A methionine on one of the target's helices offers a binder a flexible, greasy side chain to lean on, in a site otherwise rich in charged and polar groups. The target is a Maf-like protein from flowering plants, and the starting design is an 81-residue minibinder that faces it mainly with a four-stranded sheet.

Target sequence: MESNHPHFKLILGSSSIARRKILTDMGYQFTLMSADIDEKSIRKEKPEELVLALAEAKADAIVSKLQISECEDEEQPRVLIASDTAEAIMQRIPDGENIEEDKSTLLITCDQVVVYEDAVREKPSSVEEAREYIRGYSKGHTATVSSVAVTNLKTGVRKGGVDRVEIYFNEIPEETIEKLIEEGMVLKVAGALLIEHPLILPCVKEVVGTTDSVMGLPKELTEKLIKEVLAST

Starting binder: MDLKKLTEEEAIELVAEYLEKNGYEEYLEILLDEEDYSFEAGYDEEDDLYYFYKETLDGYVLFFYISEDGNSAVFRVEKEQ

Co-folded model of the target and the binder:
Amino acid sequence: MESNHPHFKLILGSSSIARRKILTDMGYQFTLMSADIDEKSIRKEKPEELVLALAEAKADAIVSKLQISECEDEEQPRVLIASDTAEAIMQRIPDGENIEEDKSTLLITCDQVVVYEDAVREKPSSVEEAREYIRGYSKGHTATVSSVAVTNLKTGVRKGGVDRVEIYFNEIPEETIEKLIEEGMVLKVAGALLIEHPLILPCVKEVVGTTDSVMGLPKELTEKLIKEVLAST
Amino acid sequence: MDLKKLTEEEAIELVAEYLEKNGYEEYLEILLDEEDYSFEAGYDEEDDLYYFYKETLDGYVLFFYISEDGNSAVFRVEKEQ
């Protein structure tokens, strides 16, 4: 059975190098775009609802930015009708096709939080909080909760989903915790969680889920949502 | 130094200085390997982190992240699994 490769253009709504590498490994070509949102104004009781709301807010912001660019950019004197919104940002149209107006352009947006004992853990506010966070992982576990939203910019159809990964640890020695704090990067990341760090990686006992999801873009969920968005006529 | 506009040589020097300063000299051979490698460096505005990526011909992958102020970093080195 052959899969039909997509006949669409793709925008990744994230500047994250990890997400870009994952999407490239999936075999996609794409362009990048981001837009600022007021993440603090978005509150949800459940982490799954929060990350999905944030991914959707990012998509809304990018859609707005594309609409403004279409109306206000340097091409206004030339009539912007044929240079639709998504193609102003995308890779050049290459292979002898004159008009790509029938092709869908899909926008992927994402968010991720660290969850410990049902609470979202943001960047630690102090050394003491970072230490407390990392001690909690020792002989314990935490989770990443990631969202993906895929928006068809031609039709307006949007599908979203959430993926949760549990990460279990062996003992993290106190000496290791203090070295991580002295290095300082754990203070700059959500939940003080750096499973890829050379001092932490040997302490990871098990990841229940996929590494791509932990790194920020769940491959399987993303593929599912792309298919769902394209199937919606 | 403007981390958002580093050349390849400047990025390698920055990472090398960090590895030496913090006792990670064992990874310098991988960092300084000049045989047929892929390389990327840049600034991740979403996370406010400078990144360095190098993959050597013999299968080492080096990821390095540096804070915007250049004083805090994390990295990993993998051999093909």

Every structure and outcome here is a computer prediction, and none has been tested at the bench.

That methionine is Met185, which the binder initially meets with Leu49, Ser72 and Val74. Elsewhere, the binder's Glu46 reaches from a loop to the target's Ser14, Ser15, Arg19 and Lys58. Each variant is a mutation of the incumbent, the best binder so far, and is judged against it.

The binder is altered by E40K, and its predicted grip loosens. Glu40, on the first strand, forms a salt bridge with the target's Arg20. With lysine there, the binder cannot be placed reliably on the target, plausibly because an attraction has become a repulsion between positive charges. Glu40 stays.

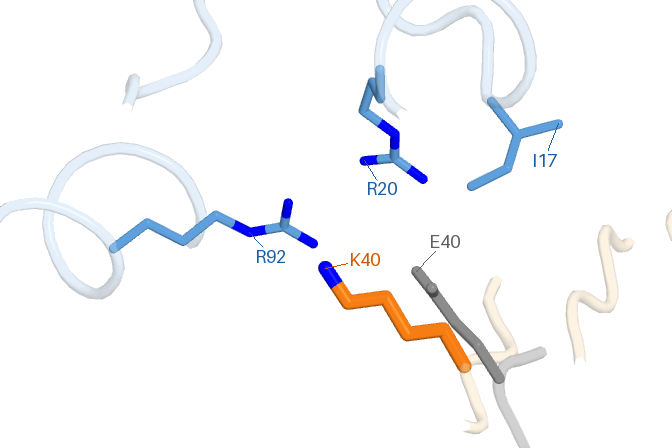
E40K beside the target's Ile17, Arg20 and Arg92, with the old side chain gray, the new one orange and target residues blue. In every panel, a dashed line is a polar contact in that particular model; the text follows the consensus of the predictions, so the two can differ.

A quick look at V77I suggests little change in predicted binding. Val77, on the fourth strand, has no consistent contact with the target. The isoleucine variant's position on the target is uncertain, so the tie says little about the extra methyl group. Valine is kept.

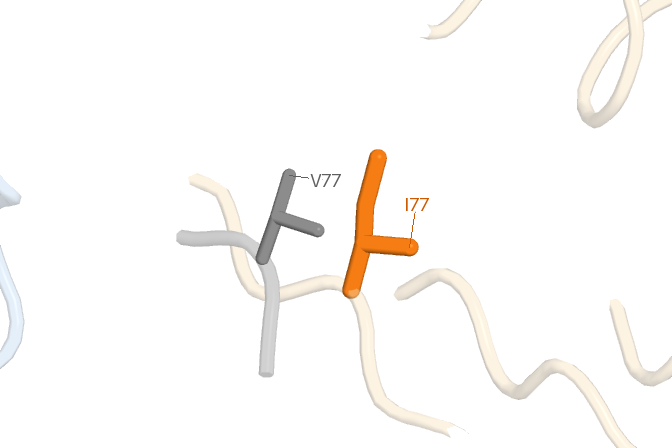
V77I, with no target residue near enough to draw.

For N22G, modelled binding is on a par with the incumbent. Asn22, in the first helix, only grazes the target's Lys179, and glycine makes no lasting contact. The binder's Ser67 picks up Met185 and its Asp69 pairs with Lys188, but with no net benefit, so the mutation is left behind.

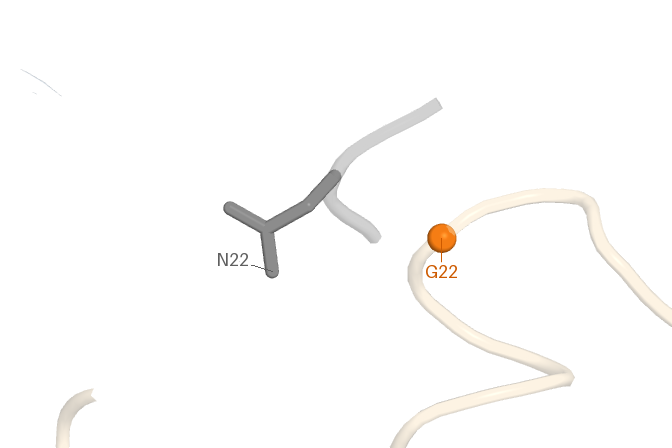
N22G, with no target residue in drawing range.

F75Q tightens the predicted grip by a large margin. Phe75, on the fourth strand, rests against the target's Pro198, whereas glutamine just brushes Leu194, Glu196 and His197. Elsewhere the binder gains contacts from Tyr18 to Glu183, from the Asn22 backbone to Lys179 and from Glu40 to Lys21, while its Ser72 and Val74 leave Met185 and Ser72 loses a hydrogen bond to Glu183.

Glutamine's own light contacts hardly explain such a gain. Perhaps a flexible, polar side chain suits this partly polar loop better than a rigid ring and lets the whole binder settle differently. F75Q becomes the incumbent.

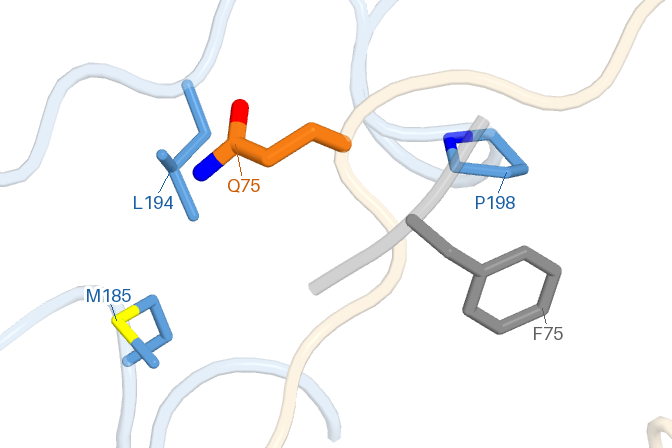
F75Q with the target's Met185, Leu194 and Pro198.

Y51F seems to leave predicted binding where it was. Tyr51, on the second strand, lies against the target's Ile17, and phenylalanine does the same, so the hydroxyl appears dispensable in this incumbent. Small shifts elsewhere, such as the binder's Tyr24 trading Glu183 for Pro198, bring no advantage. Tyrosine remains.

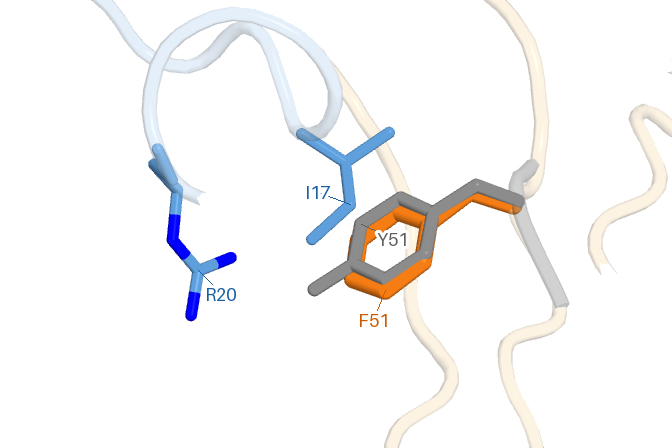
Y51F with the target's Ile17 and Arg20.

With A73E, computed binding falls far below the incumbent's. Ala73, on the fourth strand, nestles against the target's Met185, and the glutamate variant finds no dependable binding position. A larger, charged side chain is probably hard to accommodate against methionine, especially with the target's acidic Glu183 nearby.

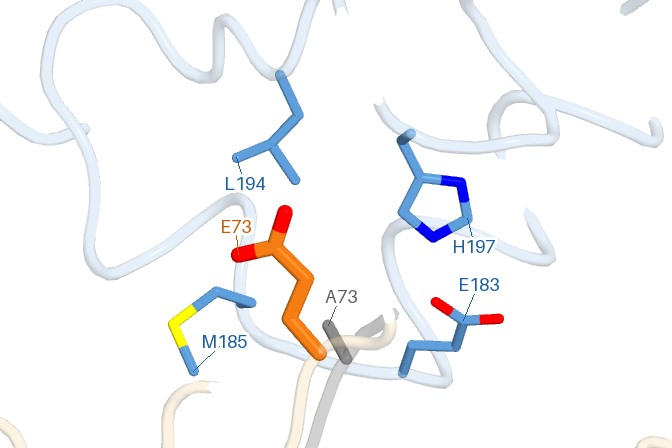
A73E among the target's Glu183, Met185, Leu194 and His197.

Changing the binder by L49V loosens its modelled hold. Leu49, on the second strand, also touches the target's Met185. Valine keeps that contact but, being shorter, may cover the methionine less well. Hydrogen bonds disappear elsewhere too, from the binder's Asn22, Tyr24 and Glu45 to Lys179, Glu183 and Ser15 respectively.

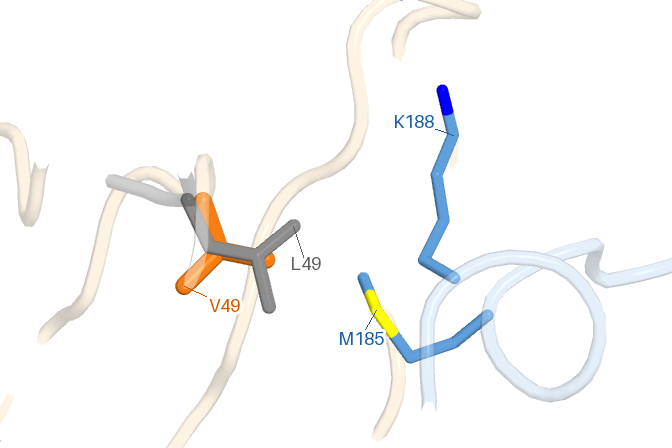
L49V with the target's Met185 and Lys188.

A73I looks harmful to predicted binding. Where alanine sits snugly on the target's Met185, isoleucine only skims Glu183, Met185 and His197. The binder's Val74 gains His197, but the hydrogen bonds lost with L49V vanish again. Since an uncharged replacement also loses ground, size probably matters here as well as charge.

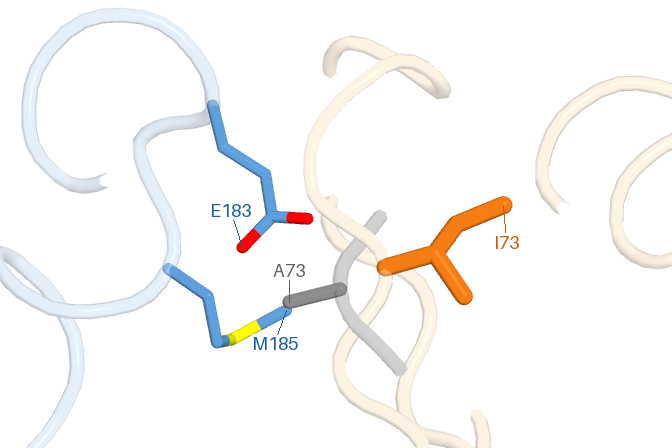
A73I with the target's Glu183 and Met185.

The computed result for L49E is a large loss against the incumbent. Leucine's contact with the target's Met185 gives way to a complex that cannot be modelled with confidence. The target's Lys188 is close, but any attraction to it seems a poor trade for nonpolar cover over the methionine. Leu49 stays.

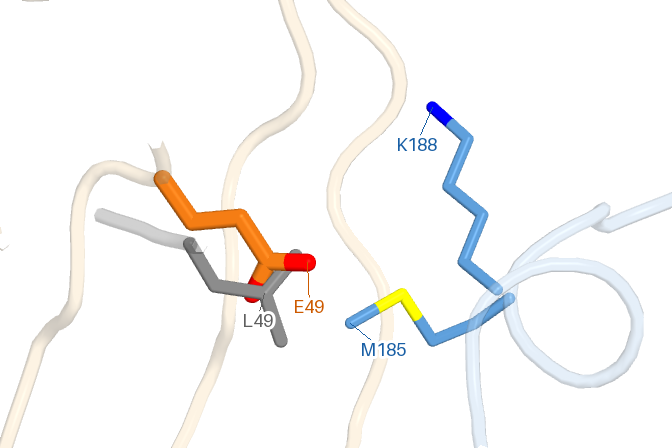
L49E with the target's Met185 and Lys188.

A73P slackens the predicted grip severely. Proline touches the target's Met185 just as alanine does, while the hydrogen bonds from the binder's Asn22, Tyr24 and Glu45 drop out. The likelier trouble is in the backbone: proline lacks an amide hydrogen and has restricted geometry, both awkward in a strand. Alanine is retained.

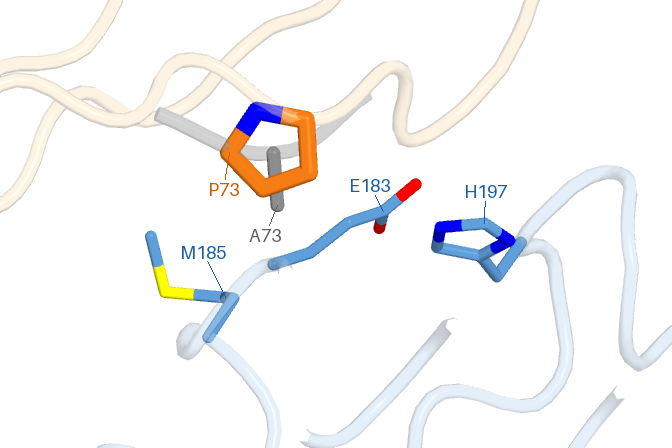
A73P with the target's Glu183, Met185 and His197.

E40A appears to weaken modelled binding. In this incumbent, Glu40 forms salt bridges with the target's Arg20 and Lys21, while alanine makes only glancing contact with Ile17 and Ile89. Removing the charge hurts, as reversing it did, which suggests that the acid itself is useful.

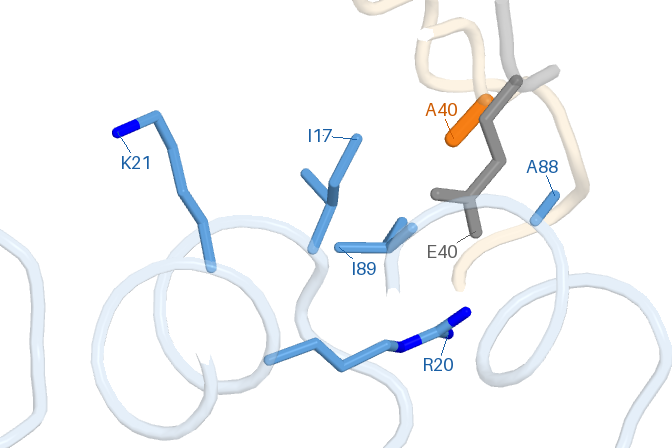
E40A with the target's Ile17, Arg20, Lys21, Ala88 and Ile89.

For E45W, predicted binding comes out level with the incumbent. Glu45, in a binder loop, hydrogen-bonds through its backbone to the target's Ser15 and sits near the like-charged Asp36. Tryptophan keeps the bond, removes that charge pairing and spreads over Ser14, Ser15, Met33 and Ser34. More contact does not necessarily make a better design, and Glu45 remains.

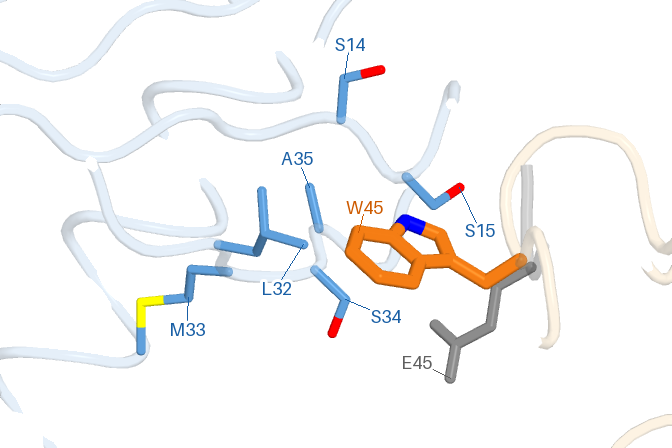
E45W with the target's Ser14, Ser15 and Leu32 through Ala35.

Y24M leaves the computed grip much as it was. Tyr24, in a loop, hydrogen-bonds to the target's Glu183, whereas methionine finds no stable partner. The bonds from the binder's Asn22 and Glu45 go too. These same bonds vanished with L49V, A73I and A73P, so their loss alone is unlikely to explain those setbacks. Tyr24 is kept.

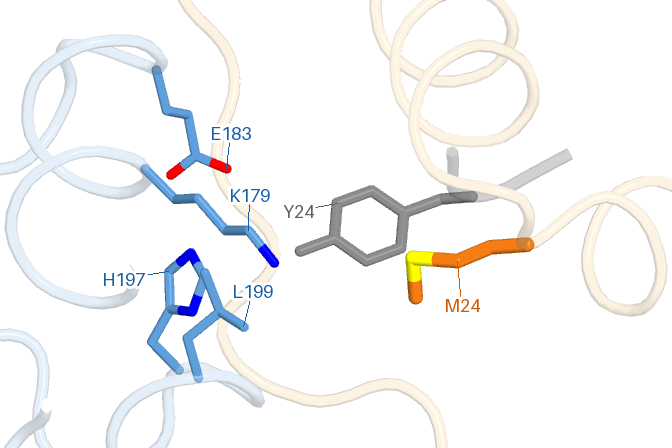
Y24M with the target's Lys179, Glu183, His197 and Leu199.

Y51E seems to help predicted binding. Tyrosine simply leans on the target's Ile17. Glutamate keeps that contact, adds Ser16 and hydrogen-bonds to the Ile17 backbone. Ile17 sits at the start of a helix, where exposed amide groups welcome a negative charge, so glutamate may offer something neither aromatic residue could.

The binder also gains contacts from Tyr27 to Pro198, Asp44 to Ser16 and the Asp47 backbone to Lys123, while its Asn22 releases Lys179 and its Phe63 leaves Ile17. The incumbent is now F75Q/Y51E.

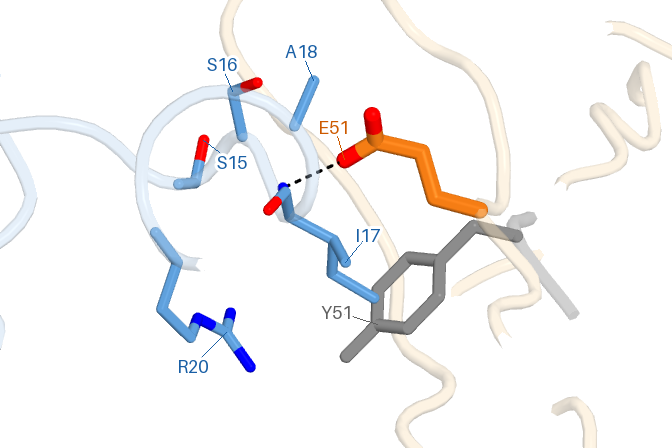
Y51E with the target's Ser15, Ser16, Ile17, Ala18 and Arg20.

With R76H, modelled binding gains on the incumbent. Arg76, on the fourth strand, lies against the target's Glu196 and forms a salt bridge with it. With histidine, the two residues hydrogen-bond backbone to backbone instead, which may hold the strand more precisely than a long, mobile side chain can.

The binder's Val61 and Phe63 also reach Lys21, although its Tyr65 leaves Leu194 and its Glu55 approaches the like-charged Asp25. The mutation is carried forward, giving F75Q/Y51E/R76H.

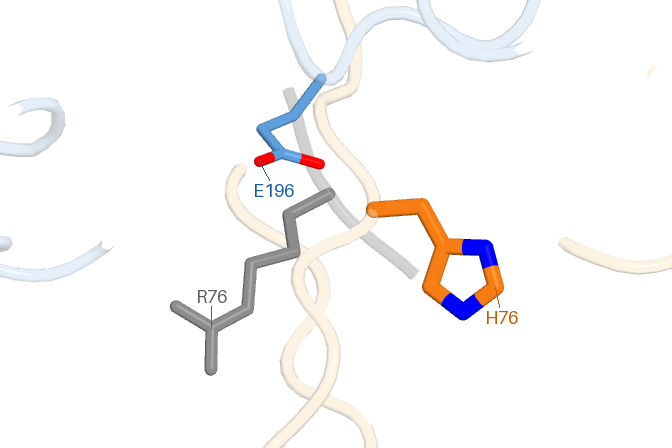
R76H with the target's Glu196.

The binder is altered by I66T, and its expected hold weakens. On the third strand, isoleucine and threonine alike are at the fringe of the target's Met185, so the direct contact explains little. The binder's Tyr18 loses Glu183 and its Asp44 stops leaning on Ser15, despite new contacts for Phe63 and Tyr65. Isoleucine may help support the binder's own fold, and it stays.

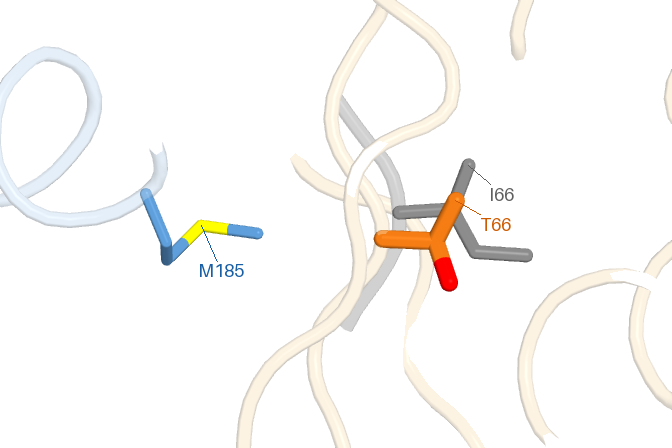
I66T with the target's Met185.

Reverting with E51Y seems to hurt predicted binding badly. Tyrosine still touches the target's Ile17 and gains a hydrogen bond to Arg20, but glutamate's bond to the Ile17 backbone is gone. The binder's Tyr24 also loses Pro198, and its Asp44 loses Ser16. Glutamate is thus preferred both with and without R76H, consistent with that backbone bond mattering.

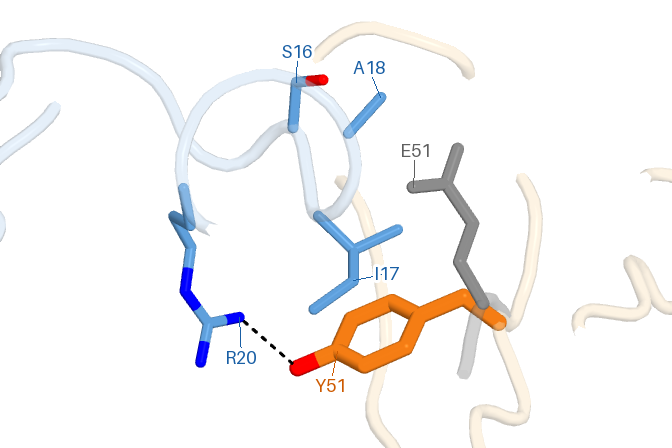
E51Y with the target's Ser16, Ile17, Ala18 and Arg20.

The best design overall is F75Q/Y51E/R76H. It is predicted to bind far better than the starting design, and its interface is modelled with confidence.

Final binder: MDLKKLTEEEAIELVAEYLEKNGYEEYLEILLDEEDYSFEAGYDEEDDLYEFYKETLDGYVLFFYISEDGNSAVQHVEKEQ

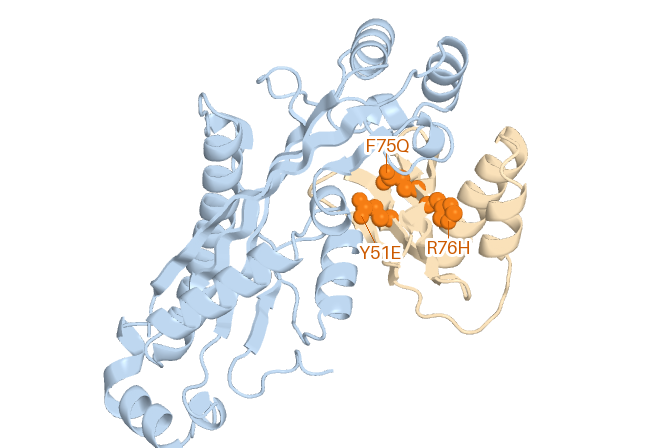
The final complex, with the target pale blue, the binder pale orange and side chains that differ from the start as orange spheres.

Along the target's stretch from Ser14 to Lys21, the predictions favor acidic partners: glutamate at binder position 51 for the Ile17 backbone, and glutamate at 40 near Arg20 and Lys21. The binder's Asp44 and Glu46 add hydrogen bonds, and Glu46 forms salt bridges with Arg19 and Lys58, though neither position was varied.

Against the target's Met185, they favor nonpolar side chains of the right size, leucine at binder position 49 and alanine at 73, with isoleucine kept nearby at 66. Along the target's Leu194 to Pro198 loop, they favor glutamine at 75 and histidine at 76, which in the final model both hydrogen-bond to the target's backbone.

The changes to avoid, by these predictions, are removing or reversing the charge at binder position 40, returning tyrosine to 51, placing an acid against Met185, shortening Leu49, putting bulk or proline at 73, and putting threonine at 66.